The surface covered by this 63-residue minibinder lay near the N-terminus of an acyltransferase from Bacteroidota: a helical stretch rich in aromatic and aliphatic side chains, together with the loop and strand that followed it. All structures and binding outcomes described here came from computation, and none was measured.

Target sequence: MSKLLIYIPFFWNYLLIKLCNGKFNSFPKISGFIFVSGRKGTLEFGERVVINSSKWANPVGLASQTRFRILQGASIKIGNNVGISSSIFVAHNSIVIEDNVNIGGGCQLLDNDFHSLDPILRLSEQDQAHIASSPIHIKNNAFIGTQCIILKGVTIGCESIVAAGSIVTKSIPDREVWGGNPARFIRRIRKEI

Starting binder: FDEDDFEALVFFFLLILKSSGFSKEETRDILEDFADDAREQLGLSPEDARIMFDAYDDFYDDD

Structure prediction before any mutation:
Amino acid sequence: MSKLLIYIPFFWNYLLIKLCNGKFNSFPKISGFIFVSGRKGTLEFGERVVINSSKWANPVGLASQTRFRILQGASIKIGNNVGISSSIFVAHNSIVIEDNVNIGGGCQLLDNDFHSLDPILRLSEQDQAHIASSPIHIKNNAFIGTQCIILKGVTIGCESIVAAGSIVTKSIPDREVWGGNPARFIRRIRKEI
Amino acid sequence: FDEDDFEALVFFFLLILKSSGFSKEETRDILEDFADDAREQLGLSPEDARIMFDAYDDFYDDD
Repeated sequence: MSKLLIYIPFFWNYLLIKLCNGKFNSFPKISGFIFVSGRKGTLEFGERVVINSSKWANPVGLASQTRFRILQGASIKIGNNVGISSSIFVAHNSIVIEDNVNIGGGCQLLDNDFHSLDPILRLSEQDQAHIASSPIHIKNNAFIGTQCIILKGVTIGCESIVAAGSIVTKSIPDREVWGGNPARFIRRIRKEI
Repeated sequence: FDEDDFEALVFFFLLILKSSGFSKEETRDILEDFADDAREQLGLSPEDARIMFDAYDDFYDDD
């Protein structure tokens, strides 16, 4: 393979993460190109993070690129052994992804409403000052299926599974399977002997 | 892809870092970490690493 095809994505991703105050001990393994914006926020990666931003790596595919948008004072913290496919993370408060989490492609983790819920404020210059936000927390060993949307204030419990195509509006307890729009309890995950 | 194209890519990287407010020393630290990560993930050769750090020295030309 040409050195150019290998090095250009690596330089790009490294540059963007460094420009946005990205912190890591070991650089994430990234396929394709990512986008990072929000130079006054915090982005942290643990060890052995894998990000598939597949549009470059699969030019005939329709997968979107992984994006991190972090507002001033907000944070995204990604733990160890996390796998992320082509997904969008928008932090106005915080997004925490604990160890051993897998996030399927086409997901959106949105810790905010993007606009004020008051129609007068929303049309005014004060709209940005009145956007509700609340932390998202994905606990260790959770699995998020493809094309899920996780909304503000949601905690996904340890080892829980979010079925593909779900819209999660409420926190999910440990070791449960939830799915749908809005996501609802499907079953308890039991230890098998 | 020849060594001149790789050196040009390194110059572009350095230019963006400098224009973004990174000091010479901060940029050196980033480049050293980059080289370690690129060696691990991409198999950065000793020769390519030399080109990269020679480009750094040329870019800052402060003998």

Each design introduced mutations into the incumbent, the best binder so far, and was compared with it.

The first design changed Ser20 to Ala, in the binder's first helix, and ranked about the same. Serine had only grazed the target's Leu19, and alanine brushed Leu19 and Arg39. The hydroxyl seemed dispensable, but the starting binder remained the incumbent.

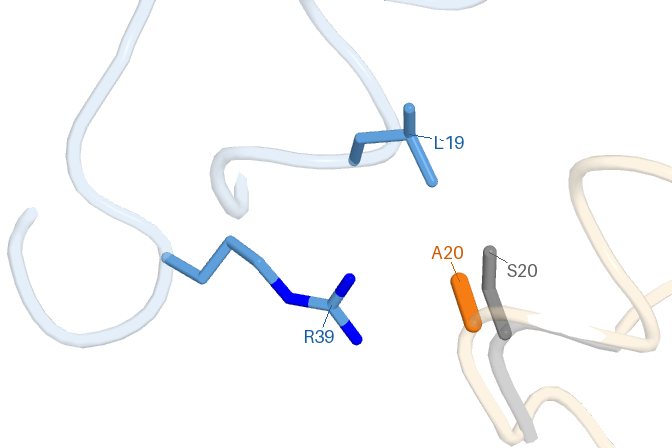
Ser20 to Ala near the target's Leu19 and Arg39, with the old side chain gray, the new one orange and target residues blue. These views use one predicted model apiece and draw its polar contacts as dashes; the text goes by what most predictions agree on, which may be fewer bonds.

Leu9 to Phe, in the same helix, gave a poorer predicted binder. Leucine had rested against the target's Tyr7, Ile8 and Phe11. The ring kept Phe11 and reached Leu4 but lost the other partners, suggesting that a branched side chain fitted this spot better.

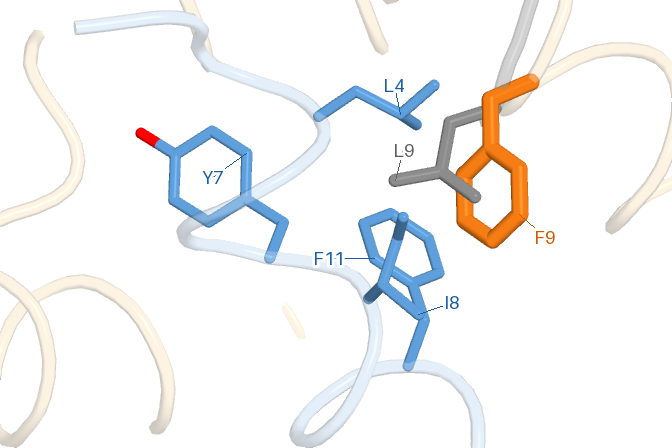
Leu9 to Phe beside the target's Leu4, Tyr7, Ile8 and Phe11.

With Ile16 to Gly, the modelled interaction got stronger, and this design became the incumbent. Isoleucine had packed against the target's Leu15, whereas glycine scarcely met Leu15 or Leu19. However, the binder's Phe13 gained contact with the target's Tyr14. Removing bulk may have let the first helix settle differently, although the contacts did not establish a cause.

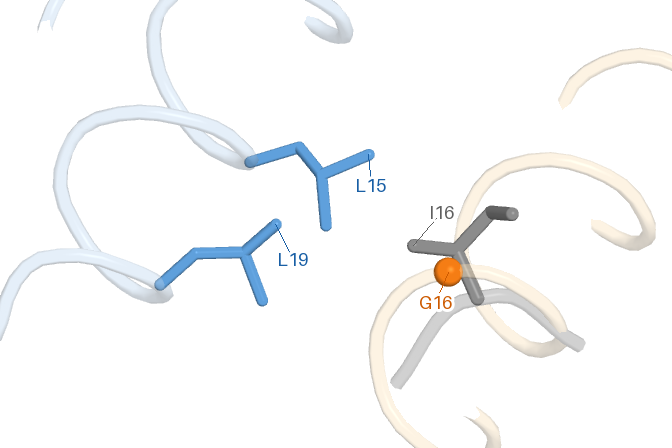
Ile16 to Gly opposite the target's Leu15 and Leu19.

The next design combined Phe13 to Val with Asp33 to Glu and Ala38 to Leu in the second helix, and ranked far worse. Phe13 had spanned the target's Phe11, Tyr14 and Leu15; valine reached only Phe11. Glu33 formed a salt bridge with the target's Lys18, and Leu38 added Tyr7 to alanine's contact with Phe10, but the binder's Leu9 and Leu44 no longer packed against Tyr7. Lost aromatic coverage and crowding were both plausible causes.

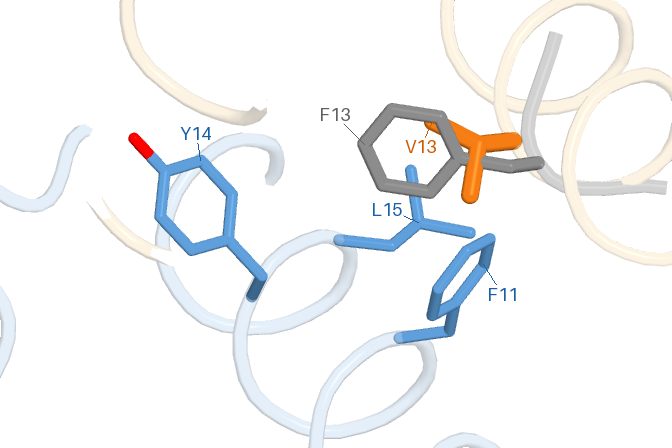
Phe13 to Val facing the target's Phe11, Tyr14 and Leu15.

Val10 to Pro, Asp33 to Glu and Ala38 to Arg together made a much poorer predicted binder, with no reliable bound arrangement. Val10 and Ala38 had touched the target's Phe11 and Phe10, respectively. Proline could have disrupted the first helix, and arginine brought bulk and charge to a nonpolar contact, but their effects could not be separated.

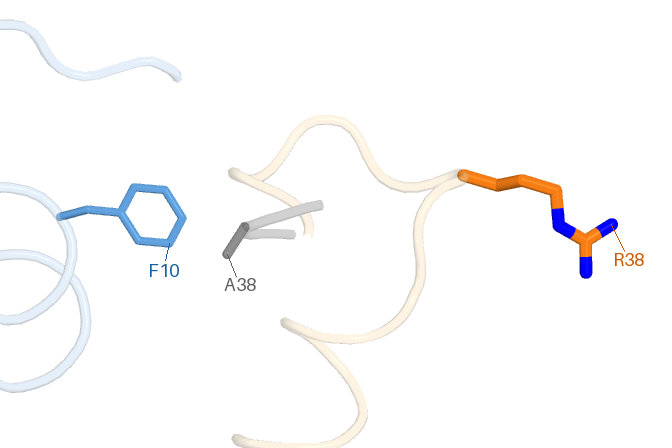
Ala38 to Arg by the target's Phe10, with the variant laid onto the earlier design's pose.

Asp33 to Val, made alone, weakened the modelled interaction. Both residues made only glancing contact with the target's Tyr14, so the contacts offered no explanation. Valine's modest tendency to form helices may have contributed.

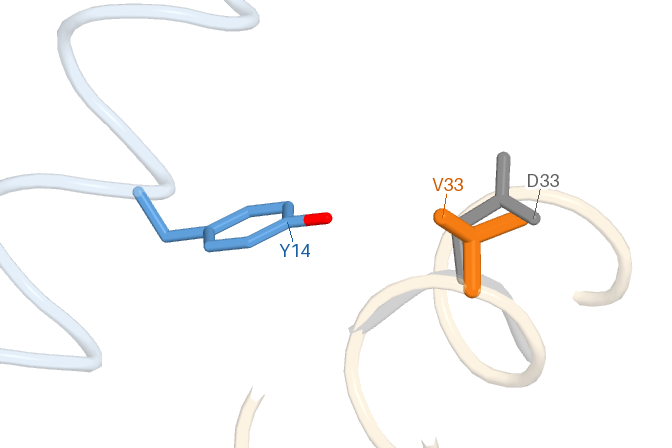
Asp33 to Val near the target's Tyr14.

A design carrying Phe1 to Tyr, Asp5 to Asn and Asp48 to Gly ranked level with the incumbent and was not kept. At the binder's N-terminus, Tyr1 retained the target's Lys3 but lost Leu4, which Asn5 still touched and the binder's Leu9 now reached. Gly48, in the third helix, made no lasting contact. Little was apparently sacrificed there, because Asp48, originally salt-bridged to Lys3, only skimmed Lys3 and Tyr7 in the incumbent.

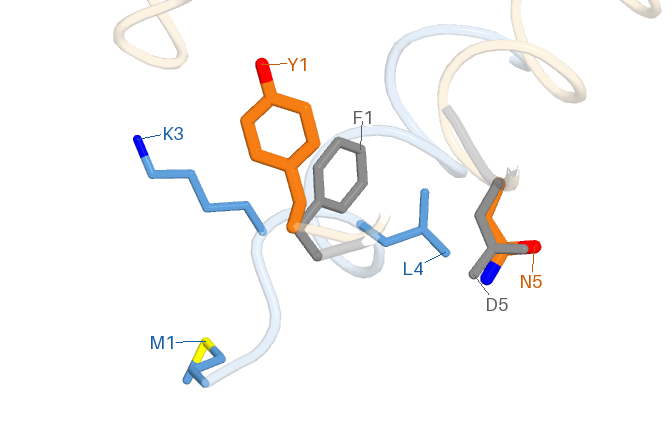
Phe1 to Tyr and Asp5 to Asn beside the target's Met1, Lys3 and Leu4.

Ser20 to Met ranked worse. In this incumbent, serine hydrogen-bonded to the target's Arg39; methionine instead lay against Leu15 and Leu19. Since alanine had been tolerated earlier, the longer side chain was a likelier culprit than the missing hydroxyl.

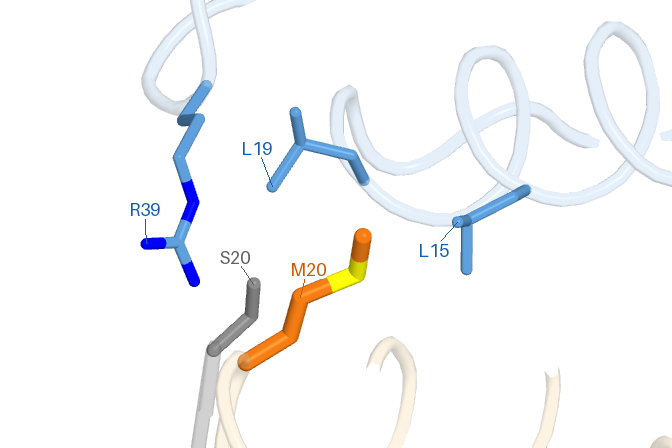
Ser20 to Met among the target's Leu15, Leu19 and Arg39.

When Asp37 was changed to Trp, the modelled interaction became far weaker. Aspartate, in the second helix, had hydrogen-bonded to the target's Tyr14 and nestled against that ring and Phe27. The variant could not be placed with confidence. Tryptophan probably both overfilled the site and removed an acceptor for the tyrosine hydroxyl.

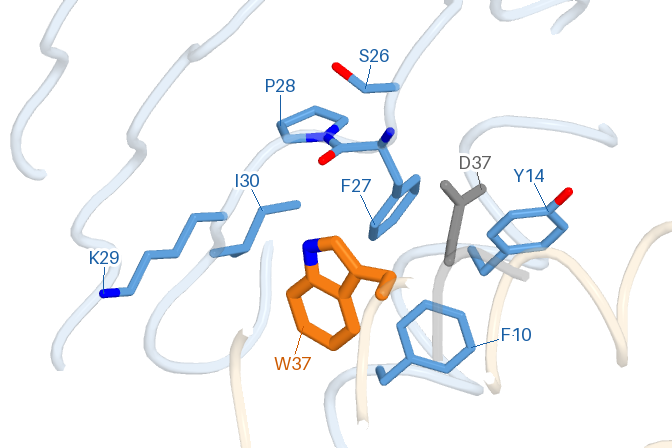
Asp37 to Trp amid the target's Phe10, Tyr14, Phe27 and neighbouring residues.

Ser20 to Ala, Phe34 to Leu and Asp48 to Glu yielded a better predicted binder, and all three were carried forward. Ala20 gave up the hydrogen bond to the target's Arg39. Leu34, in the second helix, preserved phenylalanine's contacts with the target's Phe10, Phe11 and Tyr14. Glu48, one methylene longer than aspartate, packed against the target's Lys3 and Tyr7, forming a salt bridge with the former and a hydrogen bond with the latter. The binder's Met52 also gained the target's Phe11. Glutamate's reach was an attractive explanation, but no design isolated it.

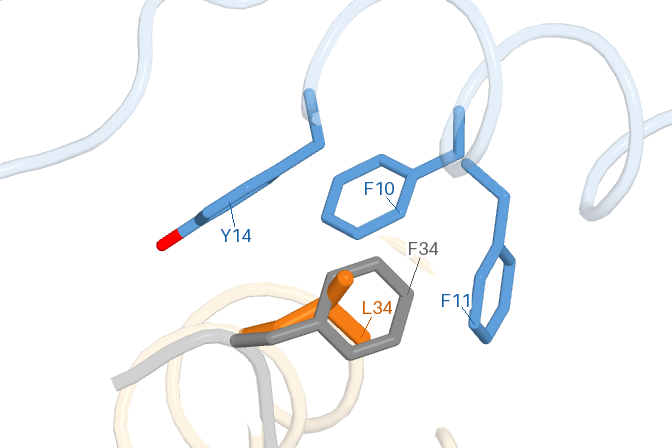
Phe34 to Leu against the target's Phe10, Phe11 and Tyr14.

Met52 to Gln, in the third helix, ranked far below the new incumbent. Methionine had leaned on the target's Phe11, which glutamine hardly reached, and the binder's Glu48 lost its packing against the target's Lys3. The two side chains are similar in length, so the polar amide was probably ill suited to this aromatic neighbour.

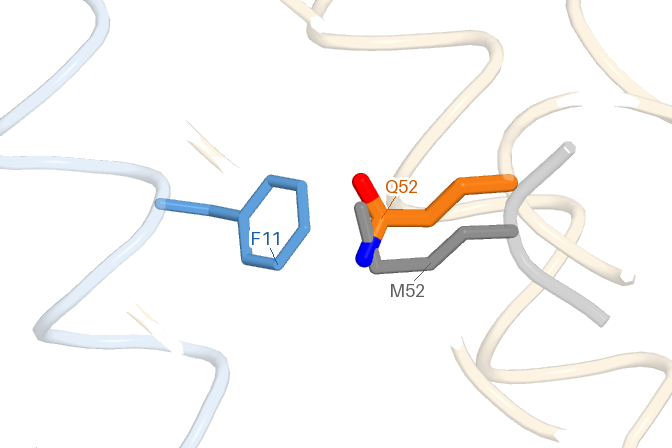
Met52 to Gln next to the target's Phe11.

Combining Leu9 to Phe, Leu17 to Arg and Asp33 to His greatly weakened the modelled interaction, and no dependable complex emerged. Phe9 had already been unfavourable alone, and arginine put a charge where Leu17 had met the target's Leu15. Either could have contributed, as could histidine at the edge of the interface.

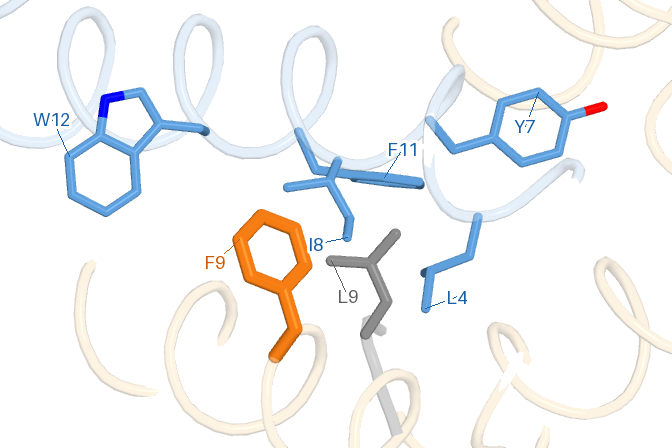
Leu9 to Phe near the target's Leu4, Tyr7, Ile8, Phe11 and Trp12.

Leu9 to Asn, Phe13 to Arg and Ala38 to Arg produced a far poorer predicted binder, whose position on the target was uncertain. The original residues had together covered the target's Tyr7, Ile8, Phe10, Phe11, Tyr14 and Leu15. Burying polar and charged replacements there would presumably have been costly, though no single mutation could be blamed.

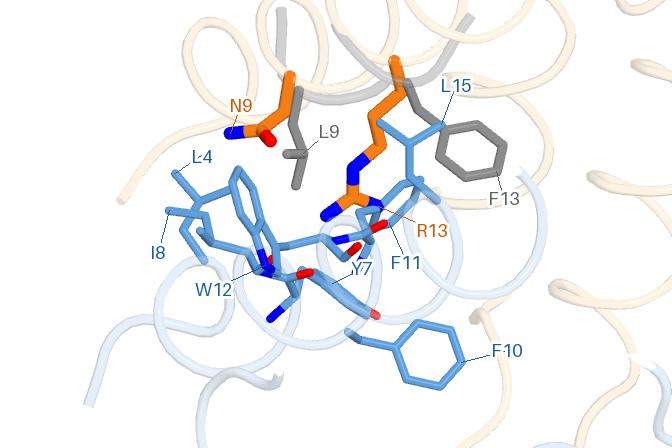
Phe13 to Arg and Leu9 to Asn facing the target's Tyr7, Ile8, Phe11 and Leu15, with the variant laid onto the earlier design's pose.

Phe6 to Tyr left the ranking essentially unchanged, and the incumbent stood. Both rings packed from the first helix against the target's Tyr7 and Phe11, so the added hydroxyl appeared to be accommodated without benefit.

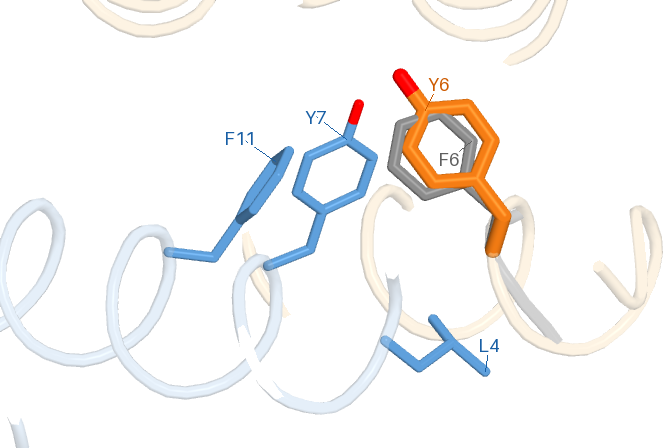
Phe6 to Tyr beside the target's Leu4, Tyr7 and Phe11.

Ala38 to Ser ranked much worse. Alanine's methyl group had sat against the target's Phe10, whereas serine held no consistent contact, and the binder's Val10 and Met52 both lost the target's Phe11. Along with the designs containing leucine or arginine here, this suggested a snug site requiring a small, nonpolar residue.

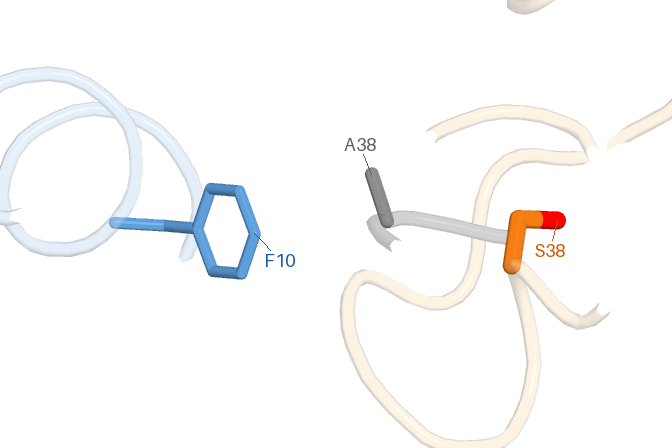
Ala38 to Ser opposite the target's Phe10.

Ile30 to Val made no appreciable difference to the modelled interaction and was not adopted. Either side chain, in the second helix, packed against the target's Lys18, so isoleucine's extra carbon seemed unnecessary.

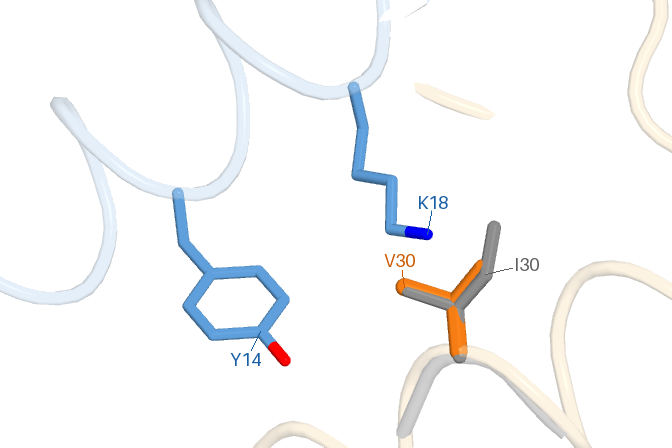
Ile30 to Val near the target's Tyr14 and Lys18.

The best design overall therefore carried Ile16 to Gly, Ser20 to Ala, Phe34 to Leu and Asp48 to Glu. It was a far better predicted binder than the starting sequence, with a confidently modelled interface.

Final binder: FDEDDFEALVFFFLLGLKSAGFSKEETRDILEDLADDAREQLGLSPEEARIMFDAYDDFYDDD

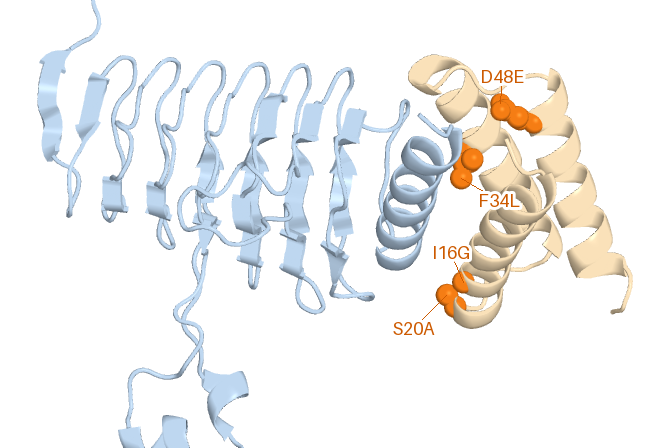
The final complex, with the target pale blue, the binder pale orange and side chains that differ from the start as orange spheres.

The predictions favoured a closely fitted nonpolar cover over the target's Tyr7, Phe10, Phe11, Tyr14 and Leu15. On the binder, this meant an aromatic ring at position 6, leucine at 9, alanine at 38 and methionine at 52, supported by Phe13, Leu17, Leu34 and Leu42. Small residues suited positions 16 and 20, and either isoleucine or valine served at 30.

Around this core, the preferred design placed polar groups against specific target partners: Asp37 with Tyr14, Gln41 with the backbone of Phe27, and Glu48 with Lys3 and Tyr7. The predictions argued against extra bulk at binder positions 9, 20 and 37, valine at 33, and polar substitutions at 38 and 52. Less directly, since these came only in combination, they also discouraged charges in the nonpolar core and proline in the first helix.